Target, streptothricin hydrolase: MEKKALLIIDVQVGMFIDDFPVHNGKQLLENIKQLISKARTTNTPIFFIQHNEPAGQQLEYGSKDWEIHPELLPSEVDMIIHKTTPDSFYNTPLEEELKKHSINQLVLTGIQTDLCVDTTTRRAFSMNYGLTLVSDAHSTYDSGDLIAQQIINHHNQVLSFFANTKKTSEIEF

Starting design, a 64-residue minibinder: MKINTNLNERELKMAKKVAKYYEEALEEGYKKEEAVLKLPYVQRVYHIDLLERYLALKEKEANQ

A model of the two together, with the target as the first chain:
């Protein structure tokens, strides 16, 4: 029996700062808010993955930039999983919590397309989770000569080997 | 080691933003090494590279 969870990776205030905003950040937030609304309608568990950096760095625990983006309105029933690497499972309680909820399907969203989203997608595939990547609910930044939209398009294509790829409007919980 | 001070228009625009962020940290009293760690987590390595190239460019221009 399929039981899904929504994973929202690293959608934190520091990713949206005015000088270095994530690509298409306003639309990203709107899409994730739609997914949260859909998940809440069916009582689907929501996992917020939150990246922690050491003291003195931008995303140190408790800093303003470290906070989950306030527009997402995390609820007290939602799970918050702290991580220190791009792999949401590495040295975190994520797998333990997913098992507690009997989750075997993950709906993946967040930041960065080519780092934490990429890493977590591939790790979860190897752990035998069924995966859906929400093609318009992940984003990133320009990287050298690659513009963010090219990176997003490329990863939607490559990660389709690991996950079903669906737009926000096509997601059902 | 020779730092590449040739920044294209896109790189220069980003480098100026990074330098502003870095300089604001210095104004708050952080040392150079600490100020570098205050740069945005996302693409920090790339931003440090741009910052170093930009600062070298500005130093070169100041010595003319």
């Amino acid at each position: 029996m399929e039981k899904k969870a929504l994973l929202i990776i690293d959608v934190q205030v520091g990713m949206f700062i005015d000088d270095f905003p994530v690509h298409n950040g306003k639309q990203l937030l709107e899409n994730i808010k739609q997914l949260i609304s859909k998940a809440r309608t069916t009582n689907t568990p929501i996992f917020f993955i939150q990246h922690n950096e050491p003291a003195g760095q931008q995303l140190e625990y408790g800093s303003k930039d470290w906070e989950i983006h306030p527009e997402l309105l995390p609820s007290e029933v939602d799970m918050i999983i702290h991580k220190t690497t791009p792999d949401s499972f590495y040295n975190t309680p994520l797998e333990e919590e997913l098992k507690k909820h009997s989750i075997n399907q993950l709906v993946l969203t967040g930041i960065q397309t080519d780092l934490c989203v990429d890493t977590t997608t591939r790790r979860a595939f190897s752990m035998n989770y069924g995966l859906t990547l929400v093609s318009d609910a992940h984003s990133t930044y320009d990287s050298g000569d690659l513009i963010a939209q090219q990176i997003i398009n490329h990863h939607n294509q490559v990660l389709s080997f690991f996950a079903n790829t669906k737009k926000t409007s096509e997601i059902e919980f | 080691m020779k730092i590449n001070t040739n920044l294209n228009e896109r790189e220069l625009k980003m480098a100026k933003k990074v330098a502003k962020y870095y300089e604001e940290a210095l104004e708050e009293g952080y040392k150079k090494e600490e100020a570098v760690l205050k740069l945005p987590y996302v693409q920090r390595v790339y931003h440090i590279d741009l910052l170093e190239r930009y600062l070298a460019l500005k130093e070169k221009e100041a010595n003319q």

The site consisted mostly of target loops. It combined nonpolar side chains (M15, I17, F20, L59, L115 and Y141) with acidic and polar groups at D19, E53, Q57, Q112 and the stretch from D142 to D145. The binder faced it mainly with helices 1 and 3. All structures and binding outcomes were computed, with no affinity measurements behind them. Each candidate was built on the current lead, initially the starting design, and compared with it.

Candidate 1 changed M to Q at position 1, a loop residue with no stable target contact, and Y to T at position 46 in helix 3, which lay against target G144. The pair was predicted to tighten binding and was carried forward. T46 hydrogen-bonded to target Q112 and rested on S143, while binder Q1 stayed free. A small hydroxyl side chain probably suited this polar spot, although neither mutation was tested alone and contacts also shifted elsewhere.

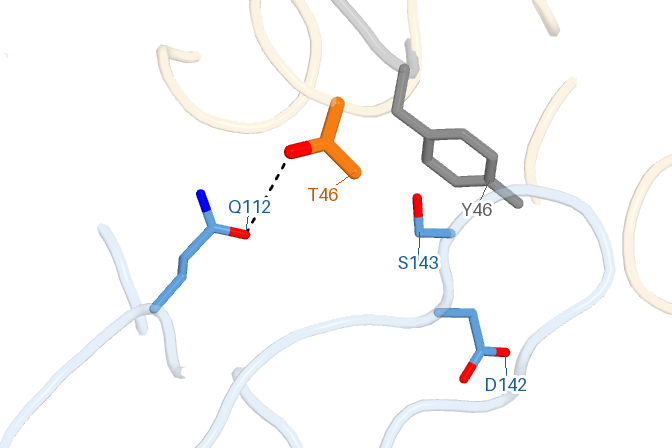
Y46T near target Q112, D142 and S143, with the old binder overlaid on the new pose, the old side chain gray, the new one orange and target residues blue. Only one of the repeated predictions is pictured each time, with dashes for its possible hydrogen bonds; some don't hold up in repeat predictions, and the text doesn't count them.

Candidate 2 changed Q to A at position 43 in helix 3, which touched target F20 in the current lead. The variant outperformed that lead in predicted binding and replaced it. A43 kept the contact, binder V42 and H47 joined it against target F20, and binder K20 gained a salt bridge to target D19. The smaller, nonpolar side chain may have let the helix settle around the aromatic ring.

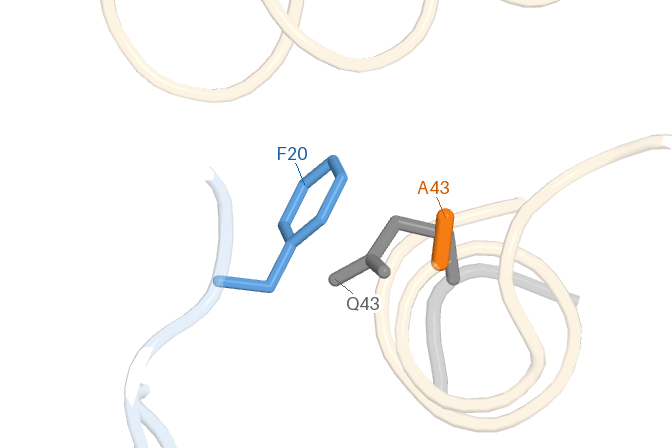
Q43A beside target F20.

Candidate 3 changed K to M at position 20, the helix 1 residue paired with target D19. Predicted binding was about the same, and the current lead stood. Methionine only grazed D19, suggesting that the salt bridge was worth little, as is common for charge pairs exposed to water.

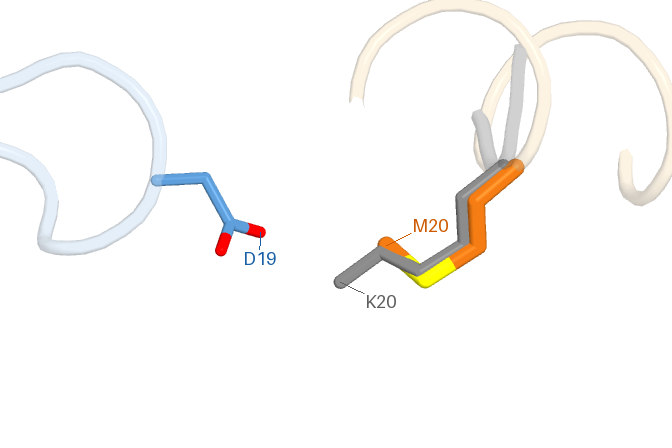
K20M beside target D19.

Candidate 4 changed R to N at position 44 in helix 3, where arginine formed a salt bridge with target E53 and a hydrogen bond with Q57. In the predictions, this appeared to compromise binding severely, and it was not kept. N44 lost both partners and merely brushed target D142 and S143. Asparagine presumably lacked the reach and charge needed to engage E53.

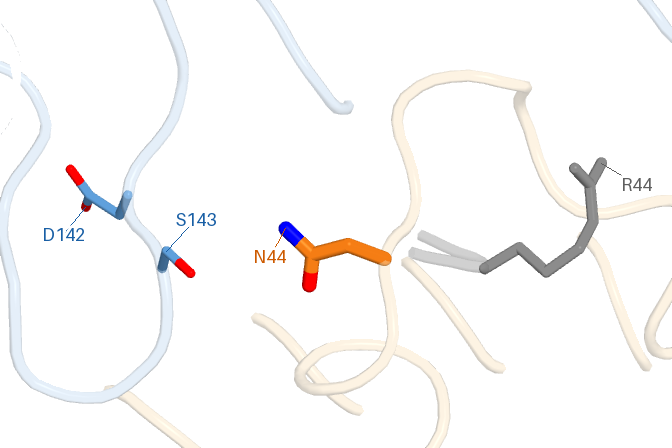
R44N near target D142 and S143, with the old binder overlaid on the new pose.

Candidate 5 changed Y to T at position 21 and V to T at position 42. Y21, in helix 1, hydrogen-bonded to target D19 and lay against D19 and F20; V42, in helix 3, sat among target M15, F20 and Y141. The mutations were expected to make binding much weaker and were dropped. T21 made no lasting contact, and T42 retained only target Y141, now with a hydrogen bond. Lost nonpolar cover over F20 was a plausible cause, with either mutation potentially responsible.

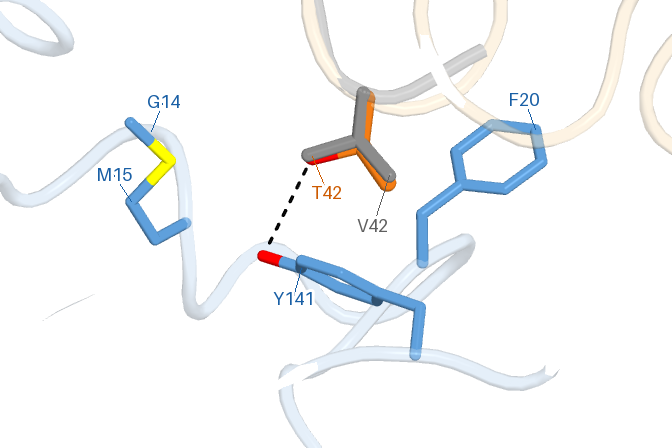
V42T among target G14, M15, F20 and Y141.

Candidate 6 changed Y to N at position 21 and A to S at position 43. Both original residues touched target F20, and the tyrosine also bonded to D19. The variant fell far below the current lead in predicted binding and was set aside. It could not be placed reliably on the target, so no contacts were available to explain the result.

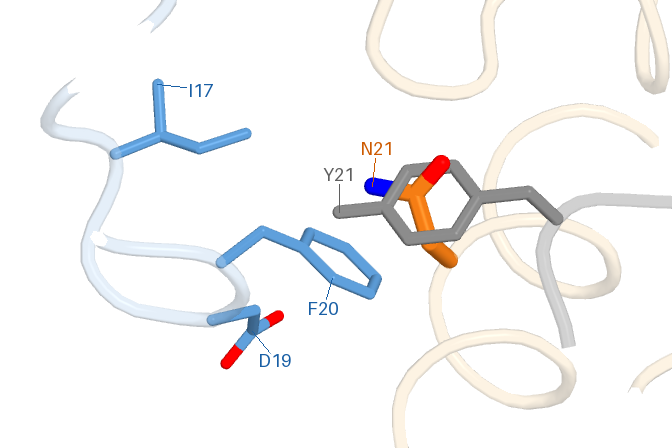
Y21N with target I17, D19 and F20.

Candidate 7 changed E to M at position 11 and M to I at position 14, both in helix 1. E11 lay on target G144, near the like charge of D145, and M14 touched target F20. Predicted binding improved, and this became the current lead. M11 packed against target G144 and D145, whereas I14 only skimmed target F20 and D142. Relief of charge repulsion was a likely reason, though the two mutations were not separated.

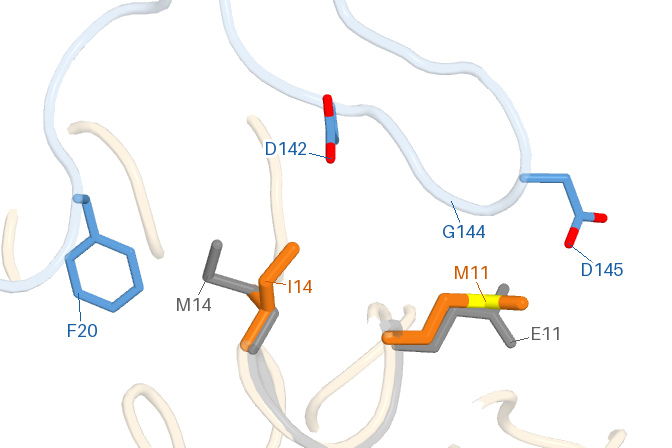
E11M and M14I with target F20, D142, G144 and D145.

Candidate 8 changed K to Y at position 17 in helix 1, where lysine lay along target D19 and F20 and hydrogen-bonded to the D19 backbone. As modelled, the mutation appeared to impair binding, so lysine stayed. Y17 preserved the packing without the hydrogen bond, and the binder lost contacts elsewhere, including that of V42 with target M15. A rigid ring may have fitted this acidic loop less well than a flexible, positive chain.

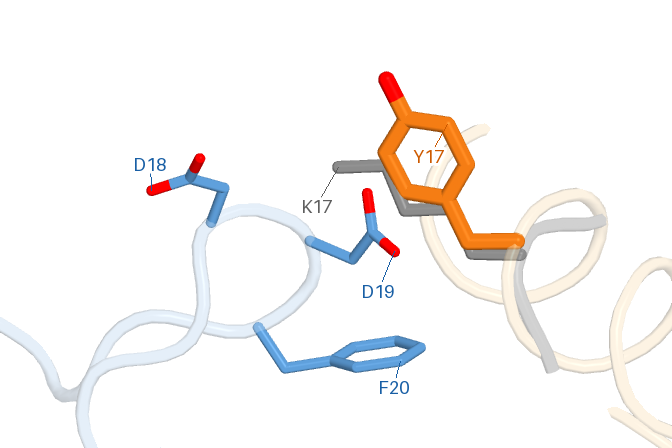
K17Y beside target D18, D19 and F20.

Candidate 9 changed K to E at position 20, the partner of target D19, and L to A at position 37 in helix 2, which leaned on target Q57. The pair was expected to make little difference to binding and was not adopted. E20 made no persistent contact, A37 scarcely reached target Q57, and binder K38 lost its hydrogen bond to the target G56 backbone. These interactions therefore seemed dispensable, unless a new contact between binder L50 and target G144 compensated.

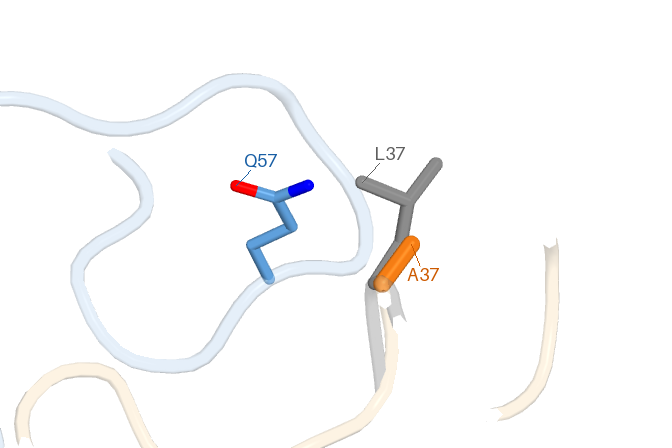
L37A beside target Q57.

Candidate 10 changed Y to N at position 21, which engaged target D19 and F20, and V to Q at position 45 in helix 3, which touched target L115. Its computed binding greatly underperformed that of the current lead, which was retained. No dependable binding geometry emerged. Both mutations put amides where nonpolar surfaces had met, but there were no contacts with which to check that explanation.

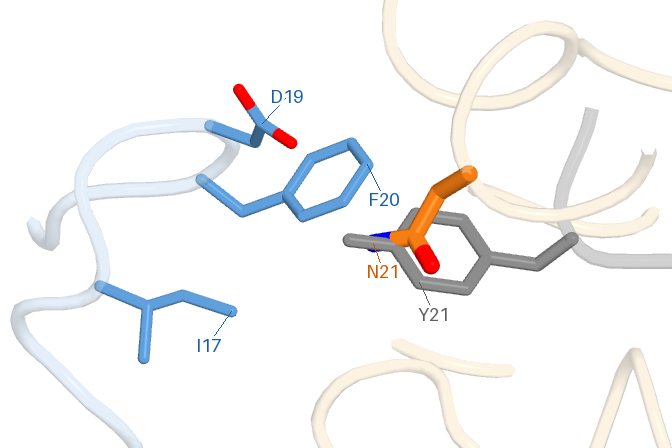
Y21N near target I17, D19 and F20.

Candidate 11 changed P to N at position 40 and T to L at position 46. P40, in the loop before helix 3, rested on target I17 and F20; T46 bonded to target Q112 and touched S143. Predicted binding was sharply reduced, and neither mutation was kept. N40 touched target F20 and Q58 but left I17, while L46 met target Q112 and Y141 without a hydrogen bond. Losing that bond, the rigidity of proline, or both could have been responsible.

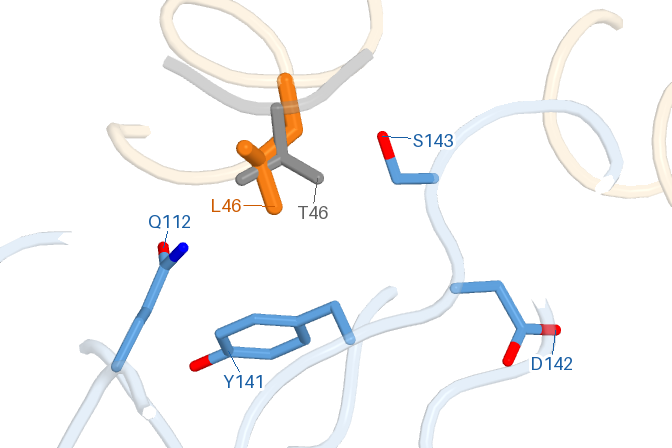
T46L among target Q112, Y141, D142 and S143.

Candidate 12 changed Y to Q at position 21, which contacted target D19 and F20, and R to L at position 44, which bonded to target E53 and Q57. In the calculations, the pair appeared to damage binding heavily and was discarded. The binder's placement was too uncertain to interpret, although the result agreed with earlier losses at both positions.

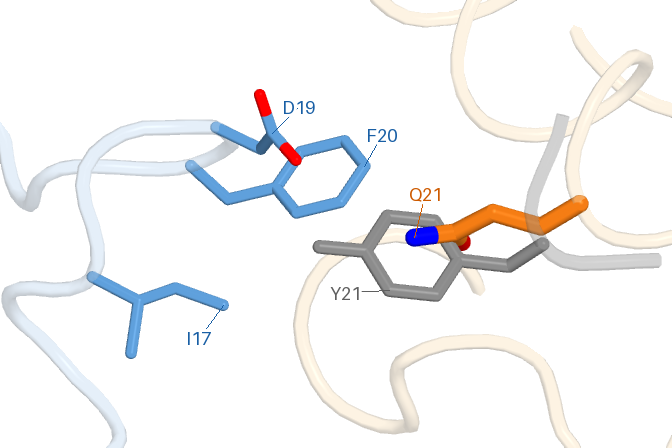
Y21Q near target I17, D19 and F20, with the variant overlaid on the earlier design's pose.

Candidate 13 changed R to K at position 10 and V to F at position 42. R10, in helix 1, formed a salt bridge with target D142 and a hydrogen bond to the G144 backbone; V42 contacted target M15, F20 and Y141. The mutations were predicted to make binding far weaker and were not retained. K10 kept the salt bridge but lost the backbone bond, and F42 added contact with target I17. The larger ring may have crowded the site, though its effect could not be separated from that of the lysine.

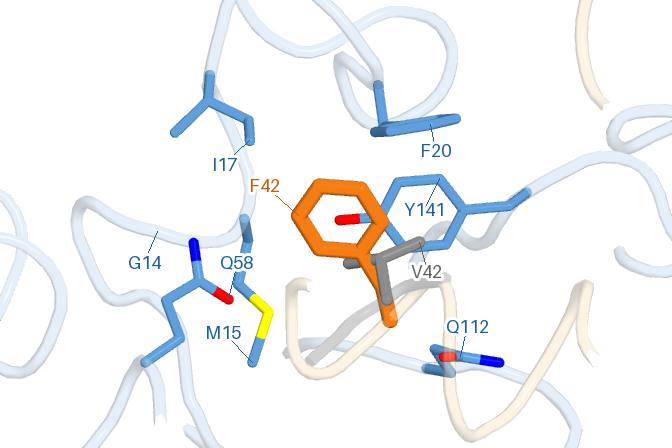
V42F among target M15, I17, F20, Y141 and neighbouring residues.

Candidate 14 changed V to H at position 45 and H to Y at position 47, helix 3 residues that touched target L115 and F20, respectively. The variant trailed the current lead in modelled binding and was dropped. Y47 still lay on target F20, but H45 had no steady partner. Lost nonpolar packing against target L115 was a reasonable, unconfirmed explanation.

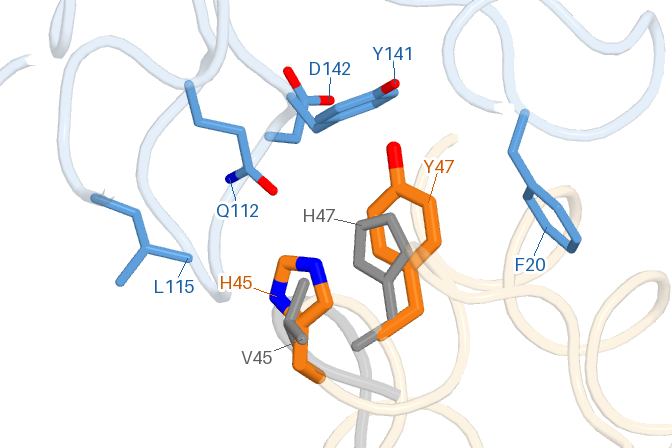
V45H and H47Y with target F20, Q112, L115, Y141 and D142.

Candidate 15 changed V to G at position 42, between target M15, F20 and Y141. Computed binding dropped steeply, so valine stayed. G42 made only marginal contact with target Y141, and several helix 1 interactions disappeared. This single mutation suggested that valine filled an important nonpolar space, although glycine may also have destabilized helix 3.

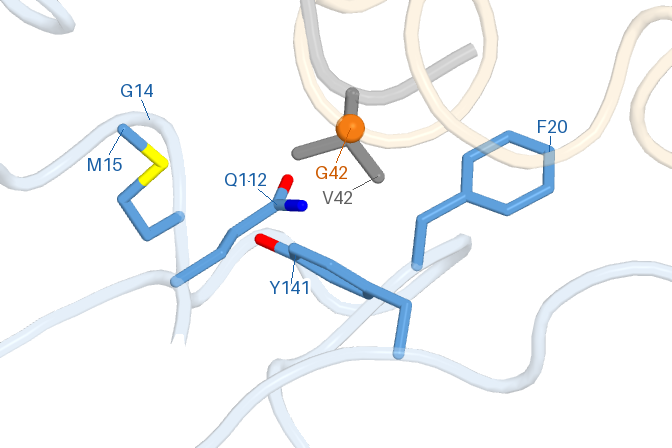
G in place of binder V42, among target G14, M15, F20, Q112 and Y141.

Candidate 16 changed L to M at position 37, against target Q57, and L to A at position 50 in helix 3, which just reached target G144. By prediction, the pair appeared to weaken binding, and it was not kept. M37 only grazed target Q57, and A50 had no stable contact. These small differences did not explain the result, particularly as similar packing had been lost without apparent cost in candidate 9.

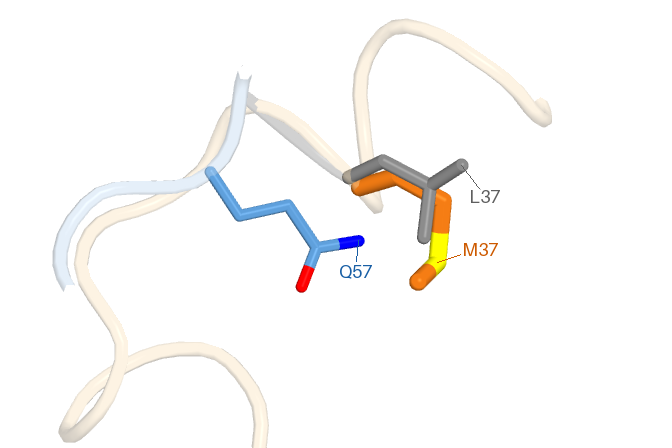
L37M beside target Q57.

Candidate 17 changed R to K at position 44, the partner of target E53 and Q57. The mutation was expected to leave binding about the same, and the current lead stood. K44 reproduced both the salt bridge and the hydrogen bond. Set beside the asparagine and leucine variants, this implied that a long, positive side chain mattered more than arginine itself.

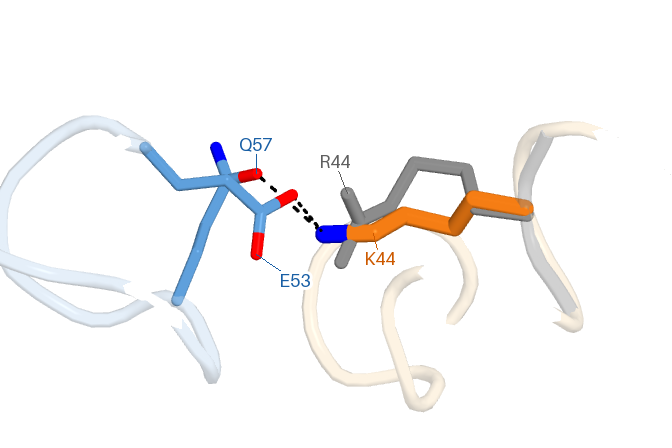
R44K with target E53 and Q57.

Candidate 18 changed M to N at position 11, which lay on target G144 and D145, and H to W at position 47, which touched target F20. Its predicted binding paralleled that of the current lead, and it was not adopted. N11 hydrogen-bonded to the target G144 backbone, while W47 contacted target F20 and Y141 and bonded to the D142 backbone. Losses elsewhere may have offset these gains. Like methionine, asparagine placed no negative charge beside target D145.

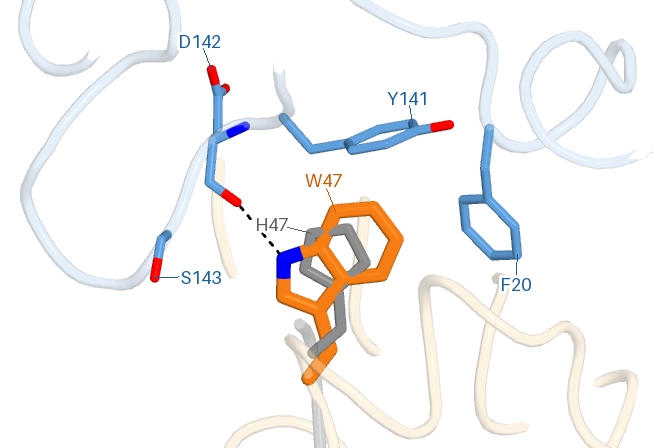
H47W among target F20, Y141, D142 and S143.

Candidate 19 changed Y to Q at position 41 and L to F at position 50. Y41, at the start of helix 3, nestled against target M15, H51, E53 and L59 and made a backbone hydrogen bond to Q58; L50 lightly touched target G144. Predicted binding was reduced, and the pair was dropped. Q41 kept the backbone bond and hydrogen-bonded to target E53 but lost M15 and H51, while F50 settled against target G144. The missing tyrosine ring was a probable cause, though it was not tested alone.

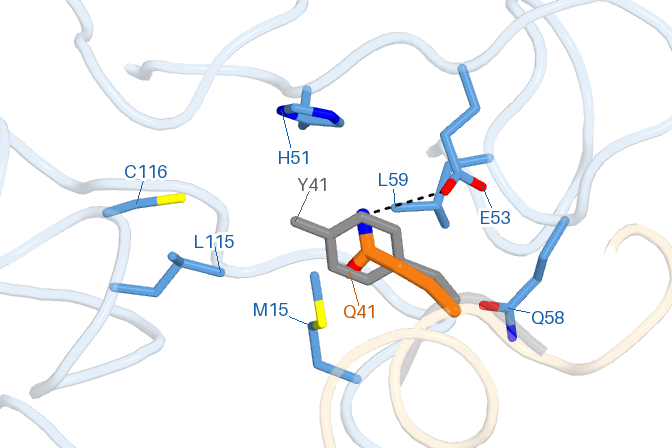
Y41Q among target M15, H51, E53, Q58, L59 and neighbouring residues.

The best design overall was candidate 7, which was predicted to bind far better than the start. It carried M to Q at position 1, E to M at position 11, M to I at position 14, Q to A at position 43 and Y to T at position 46.

Final sequence: QKINTNLNERMLKIAKKVAKYYEEALEEGYKKEEAVLKLPYVARVTHIDLLERYLALKEKEANQ

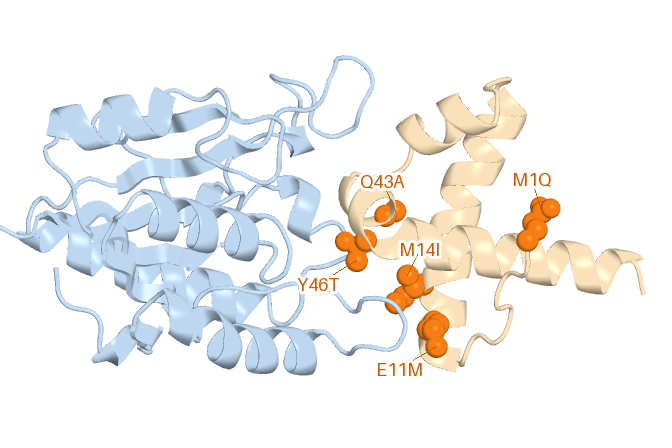
The final complex, with the target pale blue, the binder pale orange and side chains that differ from the start as orange spheres.

Overall, the predictions favored a binder that covered target F20 and M15 with closely fitting nonpolar groups and met nearby polar residues with complementary partners. Single mutations gave the clearest support for valine at binder position 42, a small residue such as alanine at 43, and arginine or lysine at 44, facing target E53. Paired mutations pointed less directly to tyrosines at 21 and 41, threonine at 46 facing target Q112, and an uncharged residue at 11 beside target D145. They also argued for retaining binder R10, P40 and V45, while lysine was preferred to tyrosine at 17.

Binder position 20 tolerated neutral and acidic replacements, and additional contacts elsewhere did not by themselves improve predicted binding. The choices to avoid, according to the predictions, were smaller polar residues at 21, loss of the positive charge at 44, glycine at 42 and, less certainly, a polar or bulky residue at 42 or an acidic one at 11.